# Shaping a nanobody against a Neisseria MoaD/ThiS protein

An arginine sits at the end of a helix in a MoaD/ThiS family protein from Neisseria, offering a binder both a positive charge to pair with and a long side chain to lean on. This protein is our target, and the binder is a 123-residue nanobody.

Target sequence: MITILYFGVLKQQLNTEREEINWSGGTGSELLALLNSRGGEWAQYLNTQYIFRLVINKKISSWNDIIPDNAEVGFLPPVTGG

Starting nanobody: QVQLQESGGGLVQAGGSLRLSCTTSGLTLPLVAASWFRQAPGEEREFVGAIVVRSGTTDYADSVKGRFTISRDNAKNTFYLQMNSLKTEDTAVYYCAAIARSPKDPGELYKYWGQGTQVTVSS

Folding the sequences together gives this model.
Amino acid sequence: MITILYFGVLKQQLNTEREEINWSGGTGSELLALLNSRGGEWAQYLNTQYIFRLVINKKISSWNDIIPDNAEVGFLPPVTGG
Amino acid sequence: QVQLQESGGGLVQAGGSLRLSCTTSGLTLPLVAASWFRQAPGEEREFVGAIVVRSGTTDYADSVKGRFTISRDNAKNTFYLQMNSLKTEDTAVYYCAAIARSPKDPGELYKYWGQGTQVTVSS
Repeated sequence: MITILYFGVLKQQLNTEREEINWSGGTGSELLALLNSRGGEWAQYLNTQYIFRLVINKKISSWNDIIPDNAEVGFLPPVTGG
Repeated sequence: QVQLQESGGGLVQAGGSLRLSCTTSGLTLPLVAASWFRQAPGEEREFVGAIVVRSGTTDYADSVKGRFTISRDNAKNTFYLQMNSLKTEDTAVYYCAAIARSPKDPGELYKYWGQGTQVTVSS
């Protein structure tokens, strides 16, 4: 299980602040692809890594970093707008 | 050209089971996830479930959780949707979709769709 936190405009766009999902390991890019694969708002707003920053356990992380089990993962929108 | 071909649809009695297949071909980009959707007449396309290719992590819509299972056969480039305990409301065209990532532009996700296969559940 991992916990996903959606910050800023993403919270409104996805009508979701947080959720828990099963996770068998993998990268931030793979998590983004899983969420995007849901379609609808997820496909519309989670279609690129370039707009958001990935945070794993409160640390700004690379999209190729491994998300460990029981992690807290955040998607942060850009500070200055994007 | 990436192509997705669904098969295995048909007519089945309520309470029955059916397995759909999605065969991928023309893979010029690595797939990272695959998913199943469905669309009943007069309704919007609905997410059914997804699988992360590398890890096998699955995610399902609440309406099918516990009845449907997504799996992959690495040897055949094929994804499956096993549908058990079928209900008449499961009647729909079922679509396979795949998510790929380009090595040249790894921050972008590319989505590919199959053409759909009809599943009809009769009472």

Residues are numbered sequentially along each chain, not by an antibody scheme. The arginine is target R38, which forms a salt bridge with nanobody D59 and rests against framework residues F37 and F47. The nanobody's binding loops, CDR1, CDR2 and CDR3, cover the helix and the target loops nearby.

Each round mutates the parent, meaning the best nanobody so far. However plausible they look, the structures and binding effects here are all computed, not measured.

## Round 1: Y110F

Y110, in CDR3, has no steady contact with the target. If Y110F removes its hydroxyl, binding is likely to be poorer.

F110 makes no contact either, but binder G107 and E108 lose hydrogen bonds to target T48, and G107 also to Q49. The hydroxyl may help hold the loop's shape.

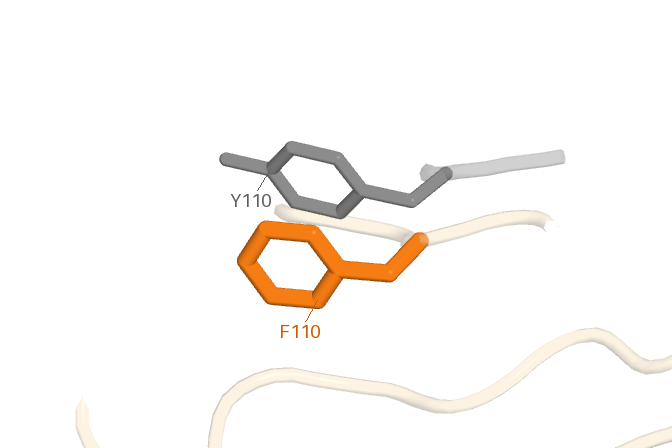
Y110F, with the old side chain gray and the new one orange; target residues, blue in other close-ups, are too distant to appear. Dashes in these pictures mark polar contacts in a single prediction; the text follows the consensus of the predictions, so the two can differ.

## Round 2: S55D

CDR2's S55 rests against target S24. Under S55D, the interface is predicted to weaken.

The aspartate keeps that contact but brings a negative charge close to target E30, so repulsion is a likely cause.

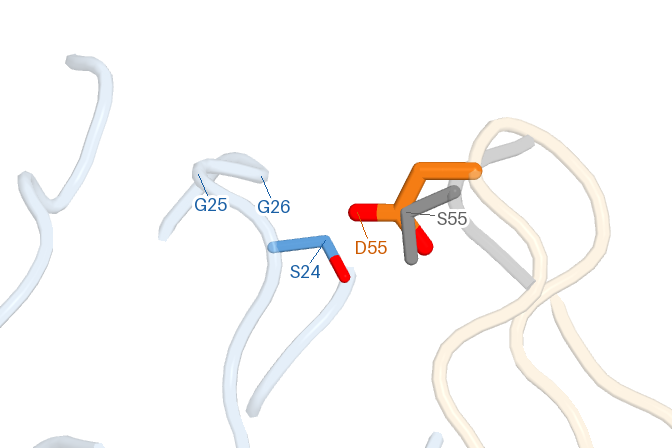
S55D beside target S24, G25 and G26.

## Round 3: V52F/R54N/S55V

In CDR2, V52 touches target E30 and L34, R54 forms a salt bridge with E30, and S55 meets target S24. V52F/R54N/S55V is predicted to lower affinity sharply.

No reliable bound structure emerges. Crowding by phenylalanine or loss of the positive charge could contribute, but the effects cannot be separated.

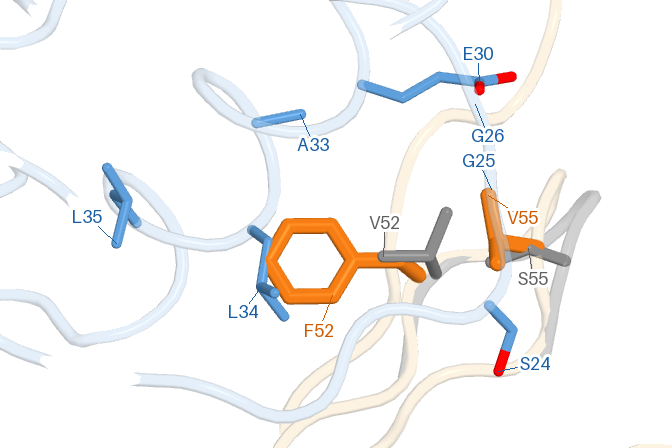
V52F and S55V laid onto the parent's pose, near target S24, E30 and L34.

## Round 4: R54Y

Binder R54 both lies against target E30 and pairs with its charge. After R54Y, the computed affinity is lower.

Tyrosine still touches E30 but cannot form a salt bridge, and CDR3 loses hydrogen bonds to target T48 and Y50. A flexible, positive side chain probably suits this acidic spot better than a neutral ring.

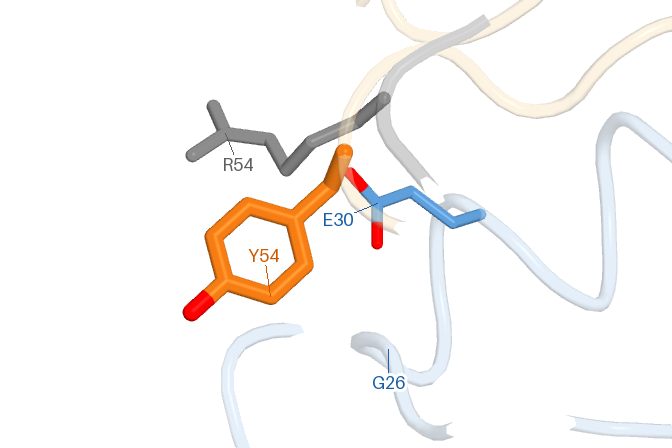
R54Y beside target G26 and E30.

## Round 5: V52L/V53M

Binder V52 sits on target E30 and L34, while its neighbor V53 has no stable contact. Versus the parent, V52L/V53M is predicted to bind better, and both mutations are carried forward.

L52 keeps valine's contacts and also reaches target W23. Binder S55 gains a hydrogen bond to the target's G25 backbone, although R54 no longer lies against E30. The longer leucine plausibly fills a hydrophobic gap, but M53, still off the interface, could help indirectly.

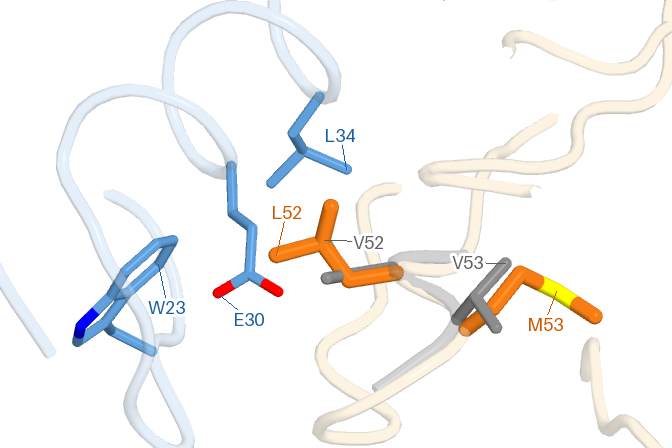
V52L/V53M with target W23, E30 and L34.

## Round 6: A34G/D105N/G107P

CDR1's A34 makes no steady contact. In CDR3, D105 hydrogen-bonds to target Y50, and the G107 backbone to target T48, Q49 and Y50. Against the target, A34G/D105N/G107P is predicted to outperform the parent, and it takes over that role.

CDR3 trades those bonds for new partners. P107 settles against target S29 and W63, binder P106 also meets W63, and N105 grazes target S62 and W63. The bond from binder S55 to target G25 disappears. Proline rings pack well against tryptophan, which may explain the gain, though no mutation is tested alone.

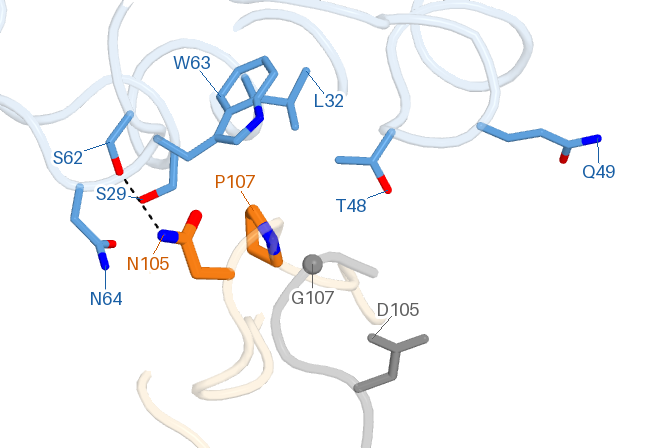
G107P and D105N among target S29, T48, Q49, S62 and W63.

## Round 7: A33Y/R54Y

The binder's A33, in CDR1, lightly brushes the target's A33 and S37, while binder R54 pairs with target E30. If A33Y/R54Y is made, binding is likely to be far poorer.

The variant cannot be placed with confidence. R54Y was already unfavorable on an earlier parent, and a large ring at position 33 may also crowd the helix.

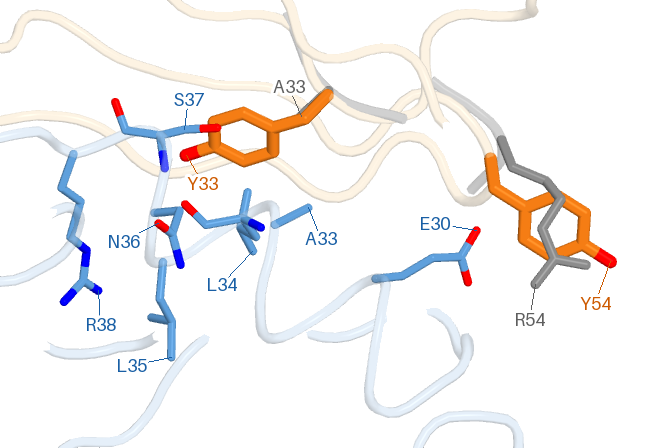
A33Y/R54Y laid onto the parent's pose, near target E30, A33 and S37.

## Round 8: T57F/D59L

CDR2's T57 touches target W23 and hydrogen-bonds to the S24 backbone, while D59 pairs with target R38. Under T57F/D59L, the modelled interface becomes much weaker.

Both new side chains reach target L34, and F57 also touches N22 and W23. The hydrogen bond and salt bridge are gone, however, and binder P107 leaves target S29. Greasy contact seems a poor substitute for these polar pairings.

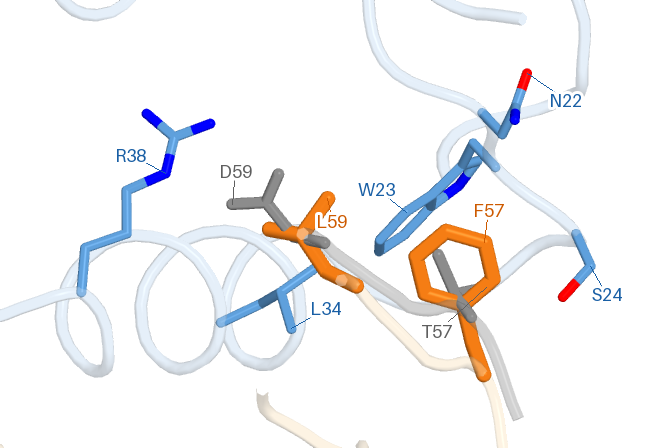
T57F/D59L with target N22, W23, S24, L34 and R38.

## Round 9: L29G/L52V/K104Y

Binder L52 spans target W23, E30 and L34, whereas L29 in CDR1 and K104 in CDR3 have no lasting contacts. After L29G/L52V/K104Y, predicted affinity is lower.

V52 falls short of W23, and binder P106 and P107 lose target W63 and S29, respectively. This fits a preference for leucine's reach, though the other mutations may alter the loops.

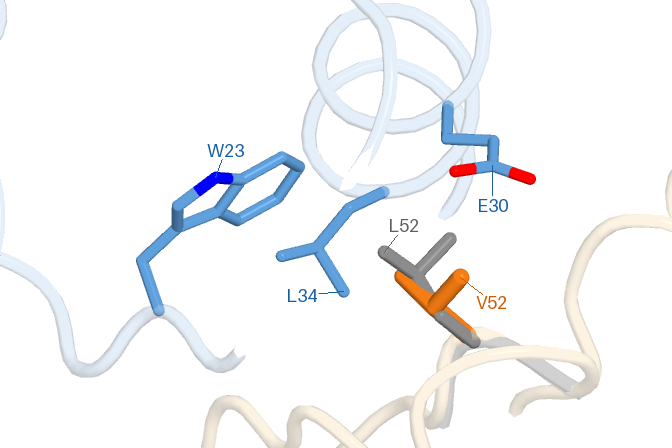
L52V against target W23, E30 and L34.

## Round 10: L52S/I99V/P107N

Binder L52 covers target W23, E30 and L34. In CDR3, I99 lies along target A33, N36 and S37, and P107 meets S29 and W63. Versus the parent, L52S/I99V/P107N is expected to bind far worse.

S52 only skims E30 and L34, and V99 retains just S37. N107 hydrogen-bonds to target T48 and Q49, while binder P106 leaves W63. New hydrogen bonds, here and elsewhere, apparently fail to repay the lost packing.

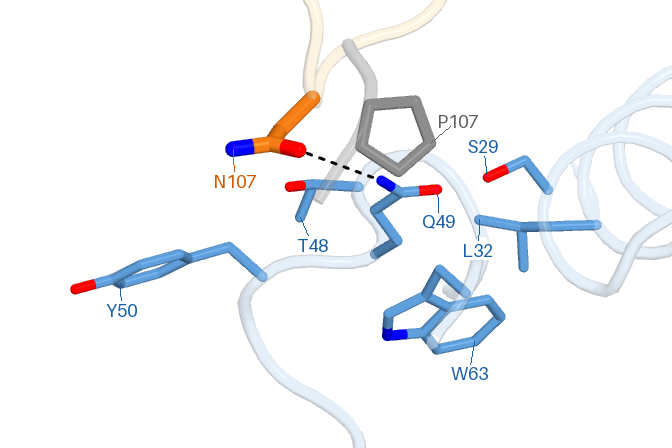
P107N among target S29, T48, Q49, Y50 and W63.

## Round 11: N105M

CDR3's N105 makes glancing contact with target S62 and W63. Against the target, N105M is predicted to fare worse than the parent.

Methionine lies against target N64 instead. Binder P106 shifts from target W63 to Y50, and binder V32 loses target E30. A longer, nonpolar side chain may pull the loop out of position.

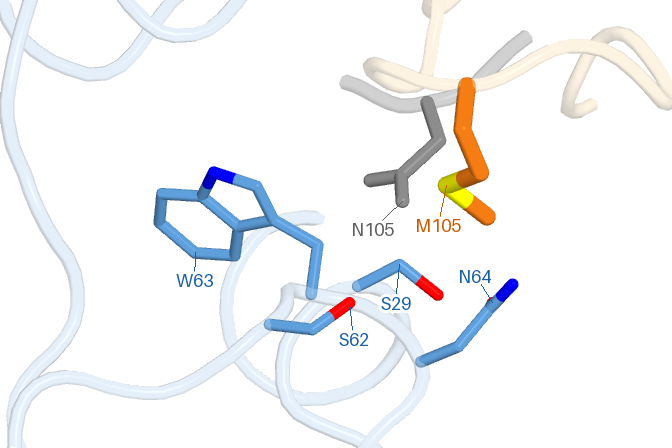
N105M near target S29, S62, W63 and N64.

## Round 12: S35K/D59N

CDR1's S35 just reaches target S37, and binder D59 pairs with target R38. If S35K/D59N is made, binding is likely to be much poorer.

There is no dependable pose to inspect. Asparagine cannot supply the charge for R38, and lysine may be too long for its spot by the helix, so either could be responsible.

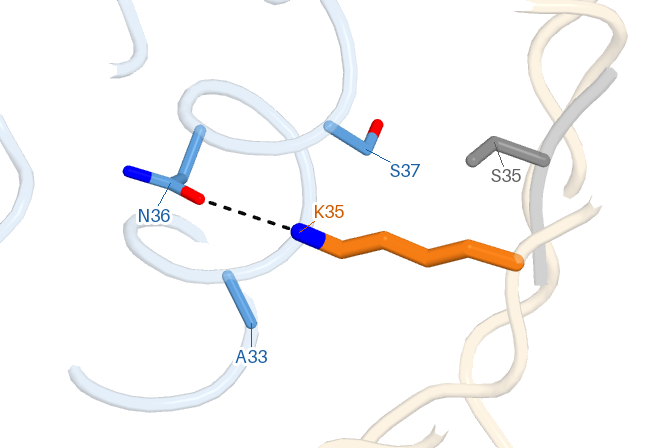
S35K beside target A33, N36 and S37.

## Round 13: R101M

CDR3's R101 touches and hydrogen-bonds to target S29. Under R101M, the interface is predicted to strengthen, making this variant the new parent.

Methionine keeps the S29 contact without the hydrogen bond. The contacts alone do not explain the gain, though a neutral side chain may be easier to withdraw from water than a charged one.

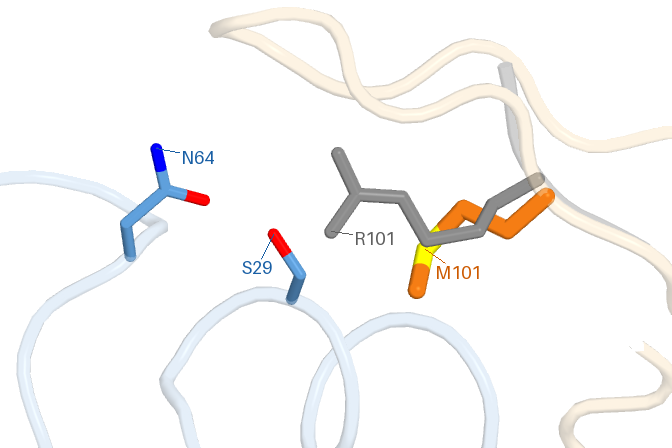
R101M beside target S29 and N64.

## Round 14: L52H/T58H/N105I

Binder L52 contacts target W23, E30 and L34, and T58 grazes target N22. In this parent, N105 hydrogen-bonds to target S62 and leans on W63. L52H/T58H/N105I is predicted to be strongly affinity-lowering.

H52 keeps leucine's partners, H58 has no steady contact, and I105 moves to target N64. Binder P106 loses target T48 and W63, while binder S35 gains on target S37 as F47 lets go. The CDR3 shift echoes N105M, and histidine's polarity at 52 may add to the cost.

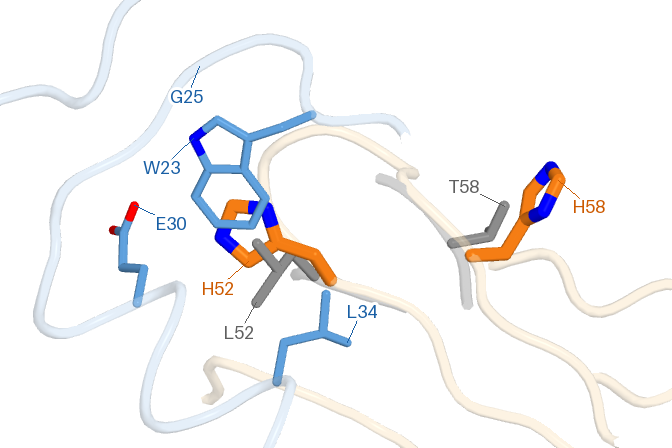
L52H and T58H with target W23, G25, E30 and L34.

## Round 15: L52Q

Binder L52, nestled against target W23, E30 and L34, now changes alone. After L52Q, the computed affinity is far lower.

Glutamine keeps W23 and E30 and hydrogen-bonds to the target's G25 backbone, but loses L34. Binder P106 also loses target T48. Since the side chains are similar in size, hydrophobic character probably matters here as well as reach.

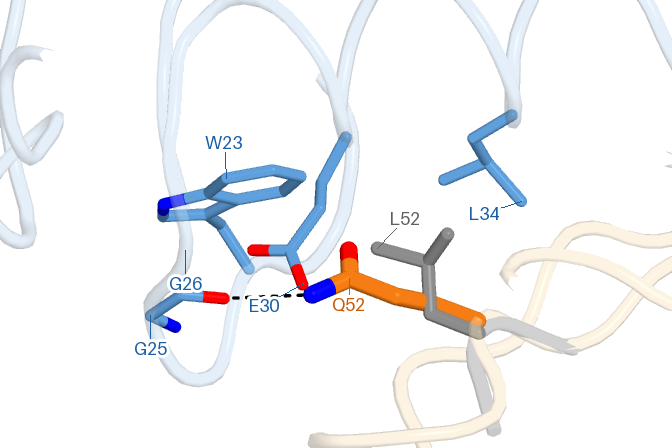
L52Q among target W23, G25, E30 and L34.

## Round 16: T57Y/D59E/P106L

Binder T57 engages target W23 and the S24 backbone, D59 meets target L34 and R38, and P106 rests on target T48 and W63. Versus the parent, T57Y/D59E/P106L is predicted to bind far worse.

E59 preserves the salt bridge, but Y57 bonds to the target's N22 backbone instead, and L106 has no stable contact. Binder S55 and P107 lose target S24 and S29, respectively. The changes at 57 and 106 seem the likelier causes, outweighing new hydrogen bonds to target N36 and S37.

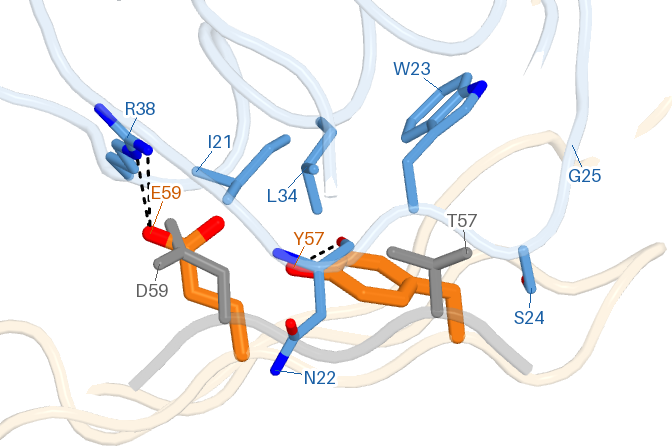
T57Y and D59E with target N22, W23, S24, L34 and R38.

## Round 17: N105K/P106Q

Binder N105 and P106 both touch target W63, and also meet target S62 and T48, respectively. Against the target, N105K/P106Q is expected to perform far below the parent.

Its binding position is uncertain. Long, flexible side chains may undo the compact CDR3 arrangement around W63.

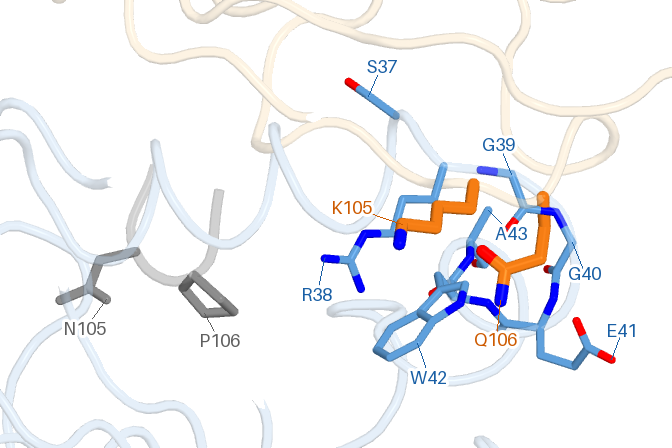
N105K/P106Q laid onto the parent's pose, with target residues S37 through A43.

## Round 18: R54K

Binder R54 holds its salt bridge to target E30. If R54K is made, binding is likely to be comparable, so the parent stays.

Lysine only brushes E30. Given the result for R54Y, a nearby positive charge may be enough, even without a close salt bridge.

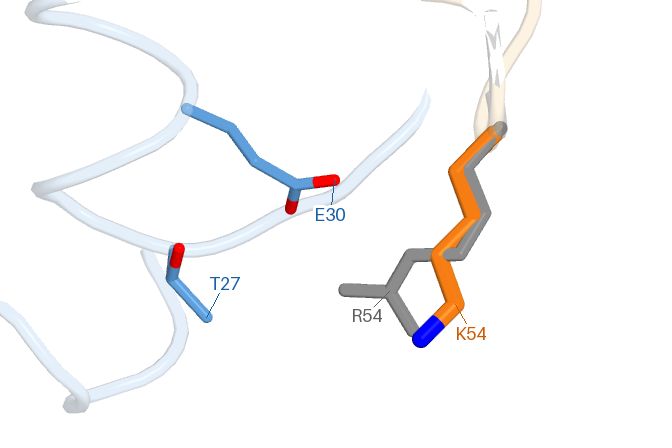
R54K beside target T27 and E30.

## Round 19: V32D/S35D/K111E

In CDR1, V32 lies on target E30 and A33, and S35 skims target S37. CDR3's K111 lightly touches target N36, S37 and G39. Under V32D/S35D/K111E, the interface is predicted to become much weaker.

No convincing complex forms in the model. D32 might repel E30, and burying any of the new acids could be costly.

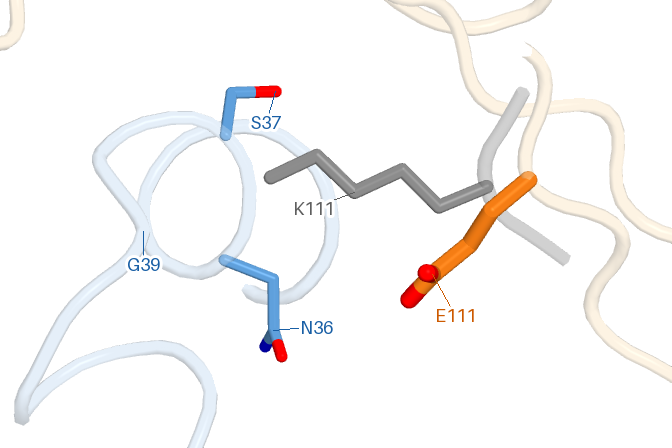
K111E laid onto the parent's pose, near target N36, S37 and G39.

## What this target wants

The best design is the parent from round 13, carrying A34G/V52L/V53M/R101M/D105N/G107P. It is predicted to bind far better than the starting nanobody, and its interface is modelled with confidence.

Final nanobody: QVQLQESGGGLVQAGGSLRLSCTTSGLTLPLVAGSWFRQAPGEEREFVGAILMRSGTTDYADSVKGRFTISRDNAKNTFYLQMNSLKTEDTAVYYCAAIAMSPKNPPELYKYWGQGTQVTVSS

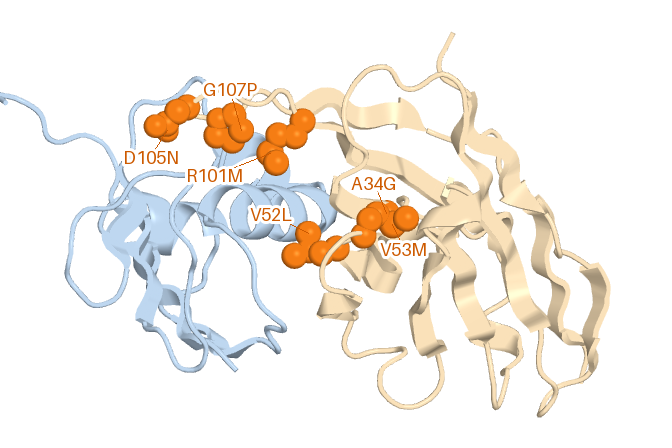
The final complex, with the target pale blue, the binder pale orange and side chains that differ from the start as orange spheres.

In CDR2, the predictions favor leucine at 52, long and hydrophobic enough to span target W23 and L34. Around it, they favor arginine or lysine at 54 near target E30, a small neutral serine at 55, threonine at 57 for the target's S24 backbone, and aspartate at 59 for target R38. Binder V32, F37, F47, I99 and L109 supply nonpolar packing along the helix.

In CDR3, they favor methionine at 101 against target S29, a compact polar asparagine at 105 beside target S62, and prolines at 106 and 107 against target W63.

They disfavor polar side chains at 52, an acid near target E30, tyrosine at 54, large hydrophobic residues at 105, aromatic rings at 33 or 57, and charges at 35. Preferences drawn only from combined mutations, including those at 33, 35, 57, 59, 106 and 107, are less certain. Across the site, variants that give up close packing tend to be predicted weaker, even when they gain hydrogen bonds.